Shaping an antibody to the surface of a HicA toxin

A surface made of loops and the ends of helices and strands poses a mixed chemical problem. Long charged side chains sit beside small nonpolar ones and exposed backbone, and a binder has to fit them all while making up for the water it displaces. The target here, a HicA family toxin from a type II toxin-antitoxin system, offers such a site, and the binder is an antibody Fv with heavy and light variable domains.

Target sequence: MSYRDVARKLATLGCREVPRKGGGSHRKWLNPASGQSTVVPDWGSKDLKTGTVRGVVKQLGLSQIDFDAA

Starting design: VH: QITLKESGPTLVKPTQTLTLTCTFSGFSVNAGGILSSWIRQPPGKALEWLALISAINQKRNNPSLKSRLTVTKDTSKNQVVLTMTNMDPVDTATYYCARQTGKIRFDYWGQGTLVTVSS VL: DIQMTQSPSSLSTSVGDRVTITCRASQGVENFLAWYQQKPGKAPKLLIYEASKLQSGVASRFSGSGSGTDFTFTISSLQPEDVATYFCQQGYTGLSTFGQGTKLEIK

Here is the predicted structure of the unmutated complex.
Amino acid sequence: MSYRDVARKLATLGCREVPRKGGGSHRKWLNPASGQSTVVPDWGSKDLKTGTVRGVVKQLGLSQIDFDAA
Amino acid sequence: QITLKESGPTLVKPTQTLTLTCTFSGFSVNAGGILSSWIRQPPGKALEWLALISAINQKRNNPSLKSRLTVTKDTSKNQVVLTMTNMDPVDTATYYCARQTGKIRFDYWGQGTLVTVSS
Amino acid sequence: DIQMTQSPSSLSTSVGDRVTITCRASQGVENFLAWYQQKPGKAPKLLIYEASKLQSGVASRFSGSGSGTDFTFTISSLQPEDVATYFCQQGYTGLSTFGQGTKLEIK
């Protein structure tokens, strides 16, 4: 699952990307409903590790079931 | 055409519980990326955000009112419901529902309903 | 809790004038700031989001700028239909708070 795939699912679940200057490979995401945020690696078309994706879901206060279904 | 409409009582007595319903037309209350919020405005005063509910039923209340507020969603009727307990005359306000995007903005609002709290 | 303070509280000016309204946040909100127009008896209308982005269908005479704590809303040339109250809204953590509003009138 690439950054684009993760970002699409997060947006569907009501999360938003926070714009960042400086152009790093990490994008900040916020879940307004939980007030929680995390960073998501953007490796372009390269897949993120499964453990990284699970960590993002947990850090945003989302359930893995809801994320997988999105 | 996207519309939201608030419905419920316009007069409540002190200590009563207020229940307001927001009916959505032109999009689903479960639409991806959308949150639904309740916002009130006392006459001549600033808007105050009350509560939100997400498409996946995550909920958040204004901390200053948290124990008084419950927000729920009725998917079959495409509705969001606000319940507010122990009403007081200071809670007299126009109550709005609004569609919220993940960019923390309210792009569609209901027309609002004035709720007066008096004996 | 993030407090939003607007200036001025009210403003009376002429058709064609440039109008400037400011908002200050009690702490940094990055670009999580929106501006609304509200006419008497009506619901708010979103004009500007993310501090400077124009909402679809909103006239180009409306603009916004700023980031962090200090934000500016501008009407480049006031029109008669712009008589309203204008207010800002922050949503930095998802807990929205609103400015008290600026009442704009035509003299």
């Amino acid at each position: 699952m690439s950054y684009r795939d993760v970002a699409r699912k997060l947006a569907t679940l009501g999360c938003r990307e926070v714009p960042r200057k400086g152009g790093g490979s990490h994008r900040k995401w916020l879940n307004p409903a939980s007030g929680q945020s995390t960073v998501v690696p953007d490796w372009g078309s390269k897949d993120l590790k499964t453990g990284t994706v699970r960590g993002v879901v947990k850090q945003l206060g989302l359930s893995q079931i809801d994320f997988d279904a999105a | 055409q996207i519309t939201l409409k608030e419905s419920g009582p316009t007069l409540v007595k002190p200590t009563q519980t207020l229940t307001l319903t927001c009916t959505f037309s032109g999009f689903s209350v479960n639409a991806g990326g959308i949150l639904s919020s309740w916002i009130r405005q006392p006459p001549g005063k600033a808007l105050e955000w009350l509560a939100l509910i997400s498409a996946i039923n995550q909920k958040r209340n204004n901390p200053s009112l948290k124990s008084r507020l419950t927000v729920t969603k009725d998917t079959s009727k495409n509705q969001v419901v606000l319940t507010m307990t122990n009403m007081d005359p200071v809670d007299t306000a126009t109550y709005y529902c609004a569609r919220q995007t993940g960019k923390i903005r309210f792009d569609y609002w209901g027309q609002g309903t004035l709720v007066t709290v008096s004996s | 809790d993030i407090q939003m303070t607007q200036s001025p509280s009210s403003l009376s000016t002429s058709v064609g004038d440039r109008v400037t309204i400011t908002c200050r946040a009690s702490q940094g909100v990055e670009n999580f700031l929106a501006w609304y127009q509200q006419k008497p008896g009506k619901a708010p209308k979103l004009l500007i989001y993310e501090a400077s982005k124009l909402q679809s269908g909103v006239a180009s005479r409306f603009s916004g700028s700023g980031s962090g704590t200090d934000f500016t809303f501008t009407i480049s040339s006031l029109q008669p239909e712009d008589v309203a109250t204008y207010f800002c809204q922050q949503g930095y953590t998802g807990l929205s708070t609103f400015g008290q509003g600026t009442k704009l009138e035509i003299k």

Every interface described is a computed model, and every effect on binding is predicted from those models rather than measured. Numbering runs sequentially along each chain instead of following an antibody scheme. Each variant is built on, and compared with, the current lead, meaning the best design so far.

The first variant is heavy G33Y, in CDR-H1, where the glycine's backbone forms a hydrogen bond with the backbone of target T12. It is expected to be a weaker binder than the start. Its pose is too uncertain to read contacts from, though a large ring may be hard to fit where backbones approach so closely.

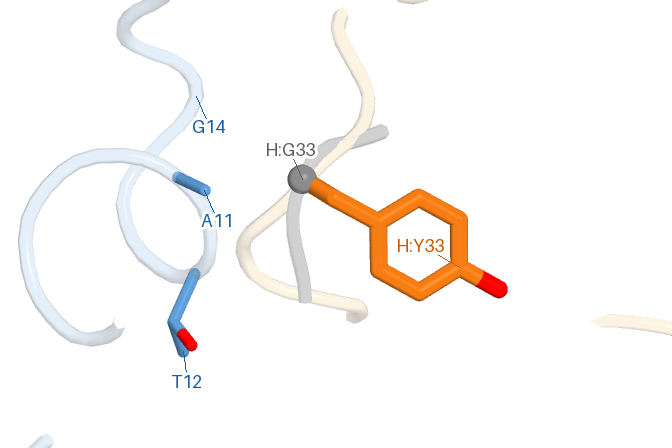
Heavy G33Y, with the old residue in gray, the new side chain in orange and target A11, T12 and G14 in blue. These views use one predicted model apiece and draw its polar contacts as dashes; the description keeps to bonds found in a majority of the models.

Heavy G33K puts a flexible, positively charged side chain at the same spot beside target T12. The prediction is a much weaker binder. Again there is no reliable pose, but flexibility does not appear to make a side chain welcome here.

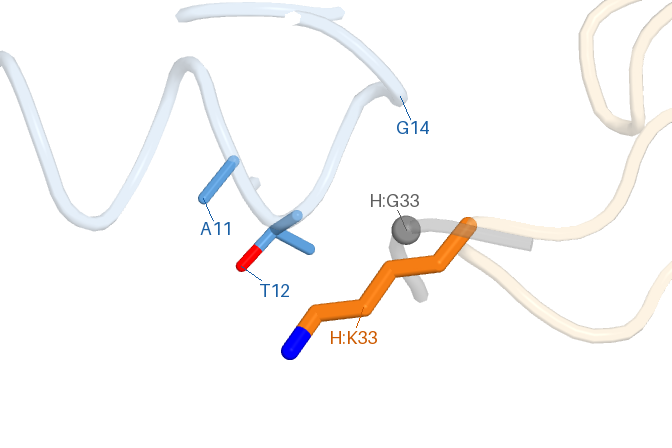
Heavy G33K beside target A11, T12 and G14.

In CDR-H2, heavy R60Q replaces an arginine that hydrogen bonds to the backbone of target P32 and rests against target A33. This variant is expected to bind much more weakly. Its placement is unresolved, although a plausible reading is that the shorter, neutral glutamine cannot reproduce arginine's hold on that backbone.

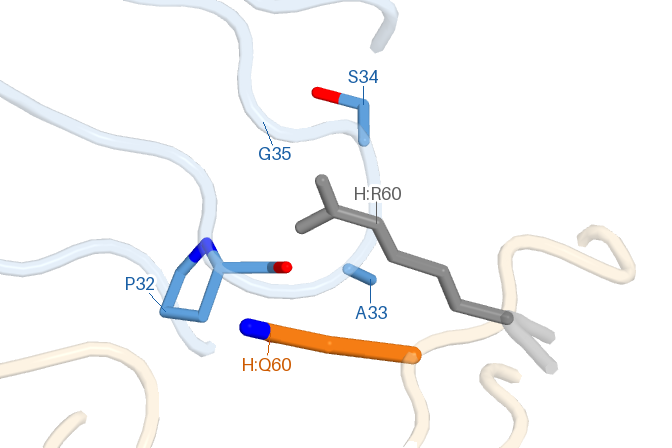
Heavy R60Q with target P32, A33, S34 and G35.

Heavy S54R changes a small CDR-H2 residue that only grazes target A33. A much weaker binder is expected. The model gives no trustworthy pose, so the idea that arginine overfills the space between the loop and the target remains a guess.

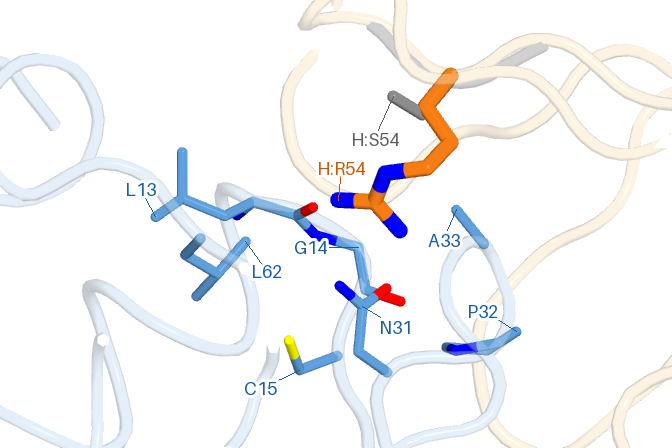
Heavy S54R laid onto the earlier design's pose, near target L13 to C15, N31 to A33 and L62.

Heavy I56F swaps a branched hydrophobic side chain for an aromatic one, at a CDR-H2 position that lies against target L13 and D66. It is predicted to bind more weakly. The new contacts cannot be assigned with confidence, but since both residues are nonpolar, size or shape is a likely cause.

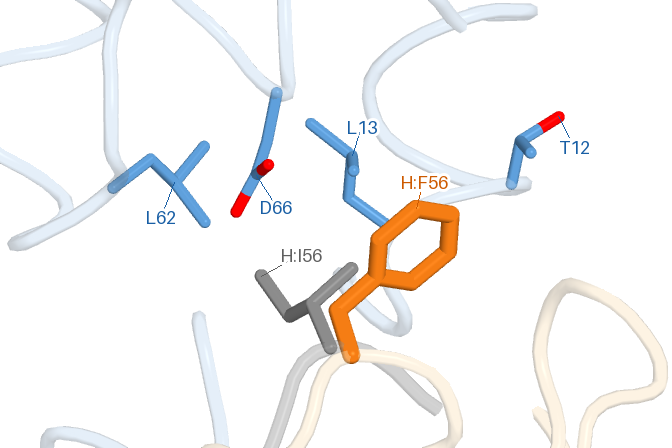
Heavy I56F with target T12, L13, L62 and D66.

Light G91D adds a negative charge in CDR-L3, where the glycine has no consistent contact with the target. The variant is expected to be a much stronger binder, and it becomes the current lead. The aspartate forms a salt bridge with target R16, and its backbone hydrogen bonds to the same residue. Meanwhile heavy I104 loses touch with that arginine, and the positive heavy R105 now lies close to it. The new charge pairing probably outweighs both costs.

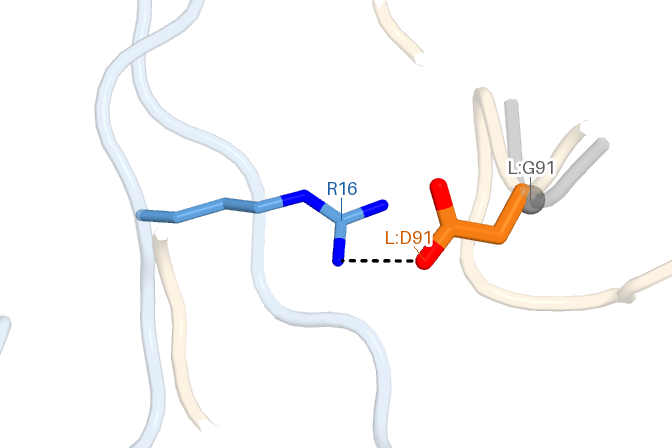
Light G91D and target R16.

Further along CDR-L3, light G94K replaces a glycine that brushes target R16, L30 and P32. Predicted binding is much weaker. The lysine reaches target G35, light F32 and Y92 meet target L30, and the backbone of heavy G102 bonds to target R16. However, light D91 loses its backbone hydrogen bond to that arginine. The added contacts may reflect a shifted interface that fits less well.

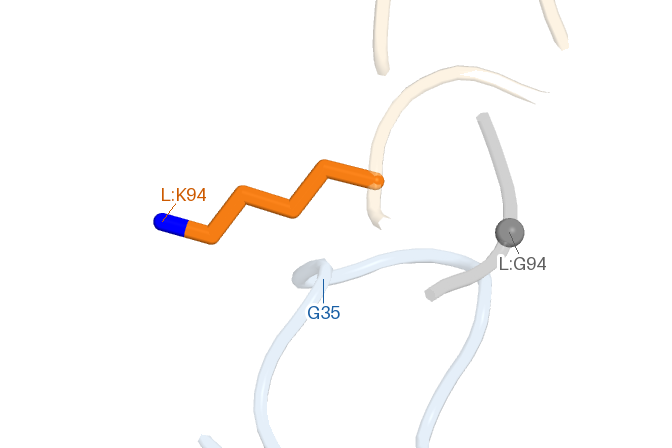
Light G94K near target G35, with the old binder laid onto the new pose.

Heavy R60F places an aromatic ring where arginine engages the backbone of target P32 and touches target A33. It is expected to be a much weaker binder than the current lead. No dependable pose emerges, but phenylalanine's side chain cannot donate a hydrogen bond, which may account for part of the loss.

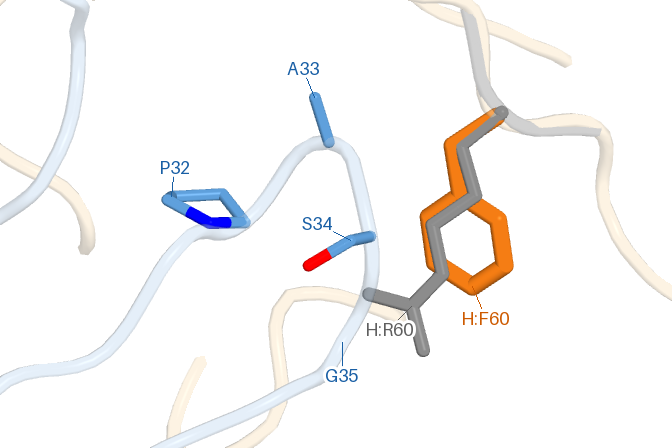
Heavy R60F laid onto the earlier design's pose, with target P32, A33, S34 and G35.

Heavy G33L tries an aliphatic side chain at the glycine that pairs with the backbone of target T12. The expected result is much weaker binding. The backbone hydrogen bond survives, and leucine adds contact with target A11 and T12, so the contacts alone do not explain the drop. Perhaps the loop needs a conformation or a close approach that glycine allows most easily.

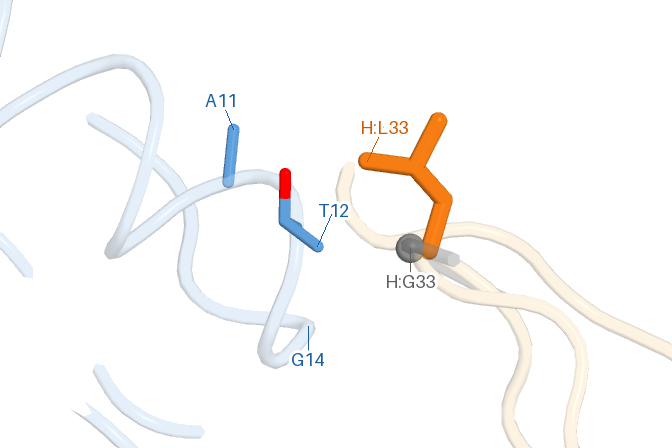
Heavy G33L beside target A11, T12 and G14.

The next variant combines heavy G102N in CDR-H3 with light E30Y in CDR-L1. The glycine only skims target R16, while the glutamate sits against target V18. Together the mutations are expected to give a stronger binder, and both are carried forward in the current lead. The tyrosine contacts target V18, P19 and K21, whereas the asparagine makes faint contact with target A11, G14, C15 and R16. A ring covering more of this loop is an appealing explanation, but neither mutation is tested alone, so the credit cannot be divided.

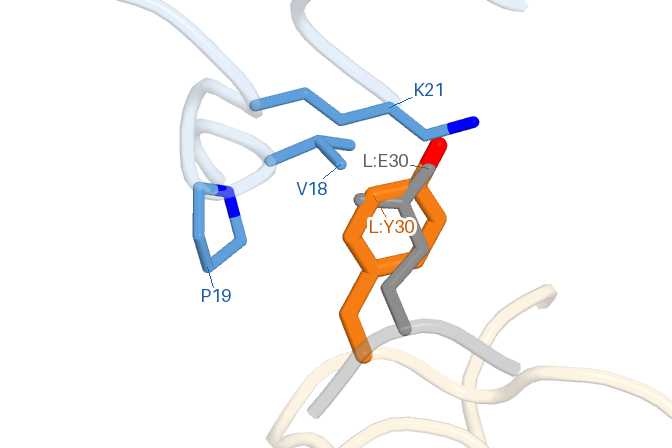
Light E30Y with target V18, P19 and K21.

Light F32Y adds a hydroxyl to a CDR-L1 ring that lies across target R16, V18 and P19. This is predicted to weaken binding. The tyrosine gains a hydrogen bond to the backbone of target E17 and stays against target R16 and V18, but it leaves target P19. The new bond may not repay the lost proline contact and the extra bulk.

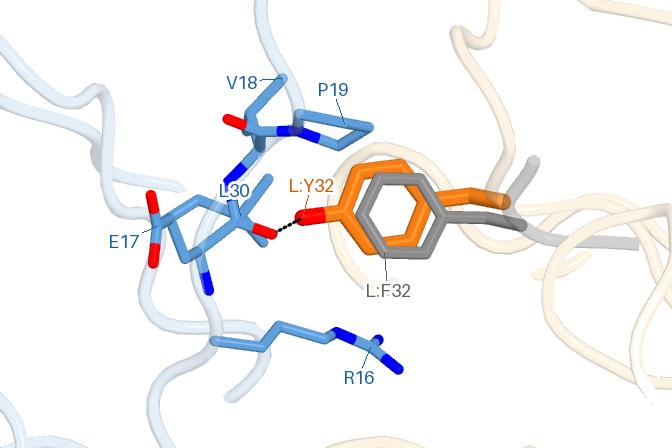
Light F32Y with target R16, E17, V18, P19 and L30.

Next door, light N31W replaces an asparagine that touches target P19. A weaker binder is expected. Tryptophan meets the same proline and finds no further partner, so its large ring may add bulk with little return.

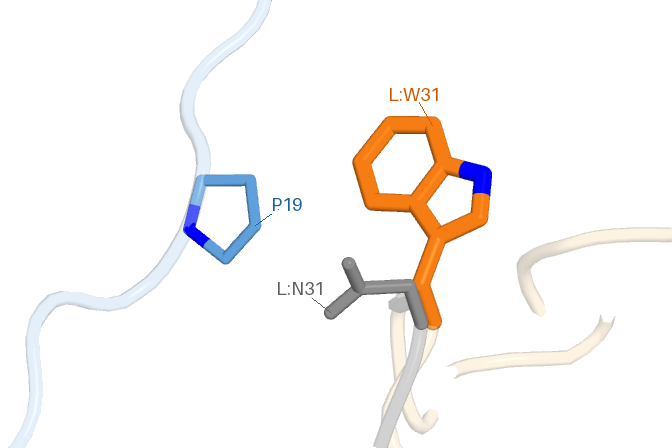
Light N31W and target P19.

Heavy Q100T shortens a CDR-H3 residue that makes no lasting contact with the target. Expected binding is about the same, and the current lead is kept. Threonine does not engage the target either, which fits a position outside the working interface.

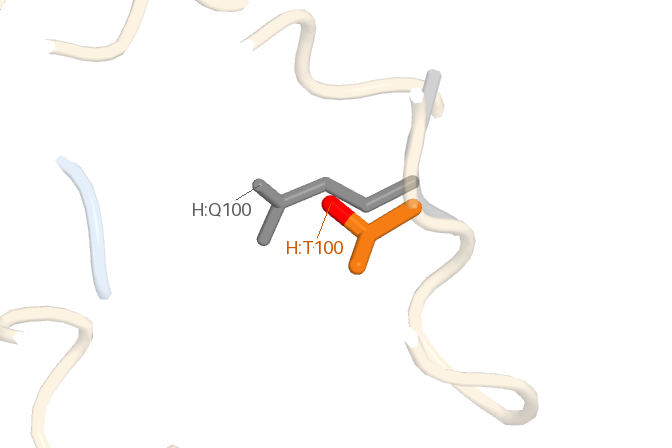
Heavy Q100T, with no target residue near enough to be drawn.

Heavy R60T puts a short polar side chain in place of the arginine that meets target P32 and A33. The variant is expected to be a weaker binder. Threonine hydrogen bonds to the backbone of target A33 instead of P32, and the backbone of heavy N102 gains a bond to target R16. Taken with glutamine and phenylalanine, this suggests that the position needs arginine's combination of reach and hydrogen bond donation, and possibly its charge.

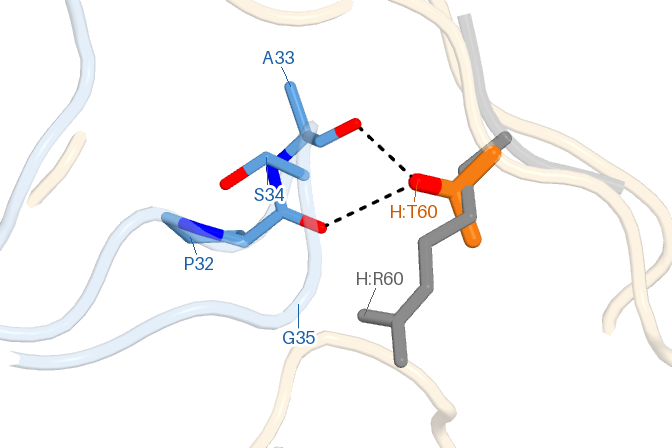
Heavy R60T with target P32, A33, S34 and G35.

Light D91R reverses the charge of the CDR-L3 aspartate, whose backbone hydrogen bonds to target R16 in the current lead. Binding is predicted to be much weaker. The bond disappears, and the new arginine only glances off target L30 and P32. Repulsion from target R16 is a likely reason, consistent with the earlier gain from placing an acid here.

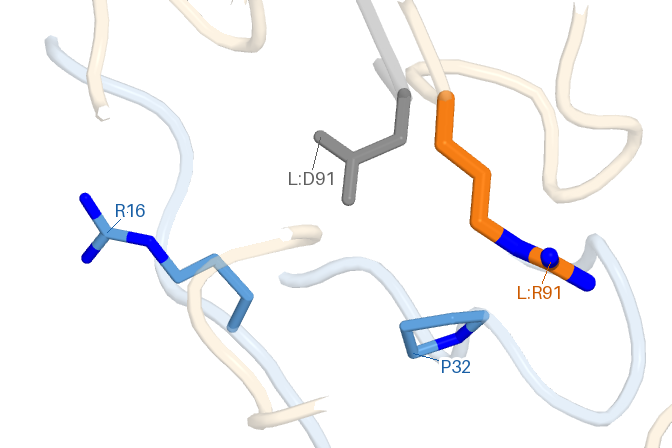
Light D91R with target R16 and P32.

In CDR-H1, heavy N30S changes an asparagine with no regular partner on the target. Predicted binding is essentially unchanged, so the mutation is not kept. Serine also finds no partner, and the exchange of small polar residues probably goes unnoticed at the interface.

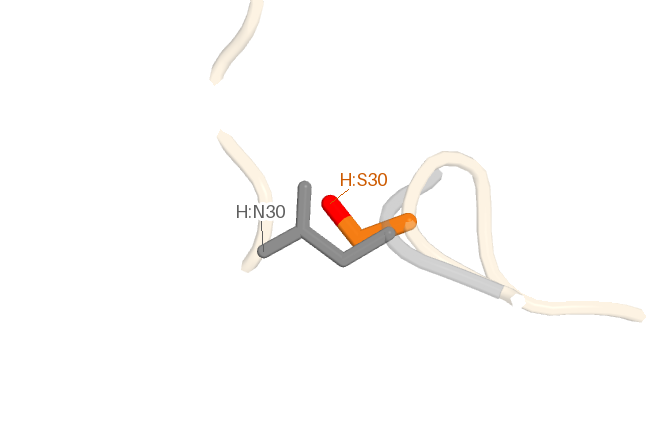
Heavy N30S, with no target residue close enough to show.

Heavy G33L and heavy I56T are then made together, changing the glycine bonded to target T12 and the isoleucine that rests on target L13 and D66. The pair is expected to give a weaker binder. Leucine again keeps the backbone bond and touches target A11 and T12, while threonine retains target D66 but loses L13. Elsewhere, heavy R60 picks up target S34 and heavy N102 picks up target G14. Either the missing glycine or the lost nonpolar contact could contribute. The drop is smaller than for heavy G33L alone, but the lead has changed since then, so this does not show that threonine helps.

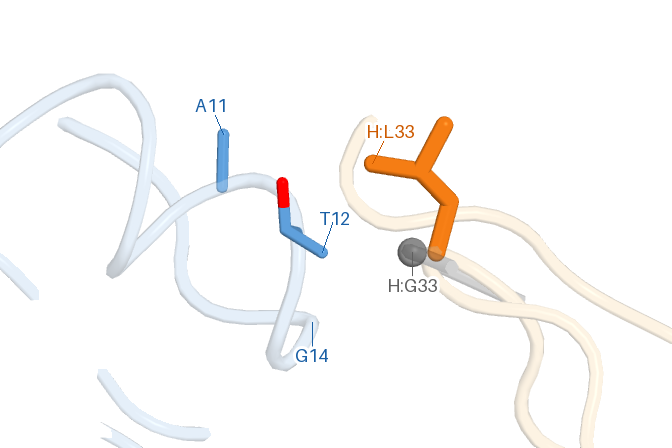
Heavy G33L in the paired variant, with target A11, T12 and G14.

Light F32V trades the ring that touches target R16, V18 and P19 for a small branched side chain. It is expected to be a stronger binder and becomes the current lead. Valine keeps only the contact with target P19, and light Y30 loses target V18. In exchange, heavy L52 reaches target P32, heavy R60 reaches target G35 and heavy R105 settles against target R16. Removing bulk may let the heavy chain seat more closely, which would also fit the poorer result with the larger tyrosine.

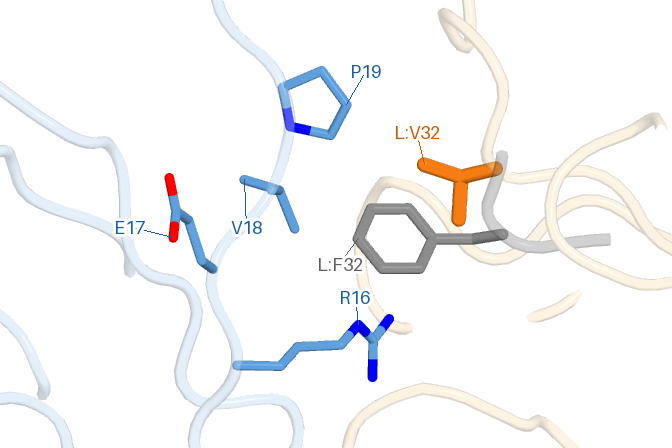
Light F32V with target R16, E17, V18 and P19.

This variant is the best design overall. It carries heavy G102N with light E30Y, F32V and G91D, has a confidently modelled interface, and is expected to be a much stronger binder than the start.

Final design: VH: QITLKESGPTLVKPTQTLTLTCTFSGFSVNAGGILSSWIRQPPGKALEWLALISAINQKRNNPSLKSRLTVTKDTSKNQVVLTMTNMDPVDTATYYCARQTNKIRFDYWGQGTLVTVSS VL: DIQMTQSPSSLSTSVGDRVTITCRASQGVYNVLAWYQQKPGKAPKLLIYEASKLQSGVASRFSGSGSGTDFTFTISSLQPEDVATYFCQQDYTGLSTFGQGTKLEIK

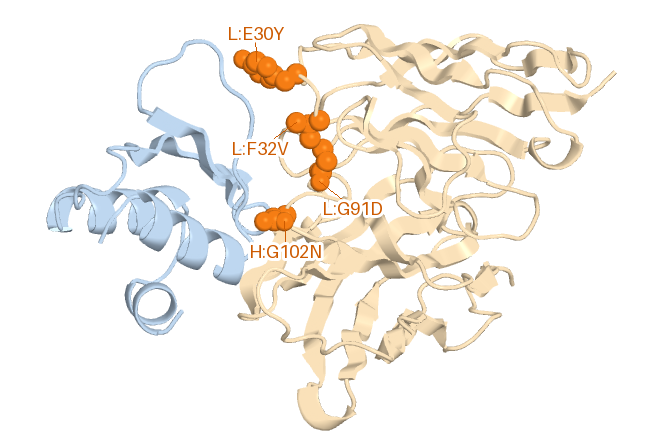
The whole final complex, with the target in pale blue, the binder in pale orange and side chains that differ from the start as orange spheres.

Against this target, the predictions favor an acidic partner for target R16. Aspartate at light 91 supplies a salt bridge and a backbone hydrogen bond, while heavy N102 and R105 lie against the same arginine, the latter despite its like charge. Along the neighboring loop, they favor a compact nonpolar residue at light 32, touching target P19. Tyrosines accompany it in the final model. Light Y30 covers target P19 and R20 and bonds to the backbone of target K21, although its benefit is seen only together with heavy N102. Light Y92, never varied, rests on target V18 and P19 and hydrogen bonds to target K28 and the P19 backbone.

On the heavy chain, the predictions favor glycine at 33 beside the backbone of target T12, isoleucine at 56 against target L13 and D66, and arginine at 60 reaching the backbone of target P32. Heavy L52 adds nonpolar contact with target P32 and A33, and heavy Q58 hydrogen bonds to target N31 and the G61 backbone, though neither is tested by mutation.

They disfavor long positive side chains at heavy 33 and 54 and at light 91 and 94, as well as larger aromatic residues at heavy 33 and 56 and at light 31 and 32. The conservative changes at heavy 30 and 100, which do not engage the target, make little predicted difference. Extra contacts are an unreliable guide at this site, where the models prefer a well-placed charge and side chains small enough to let both chains sit close.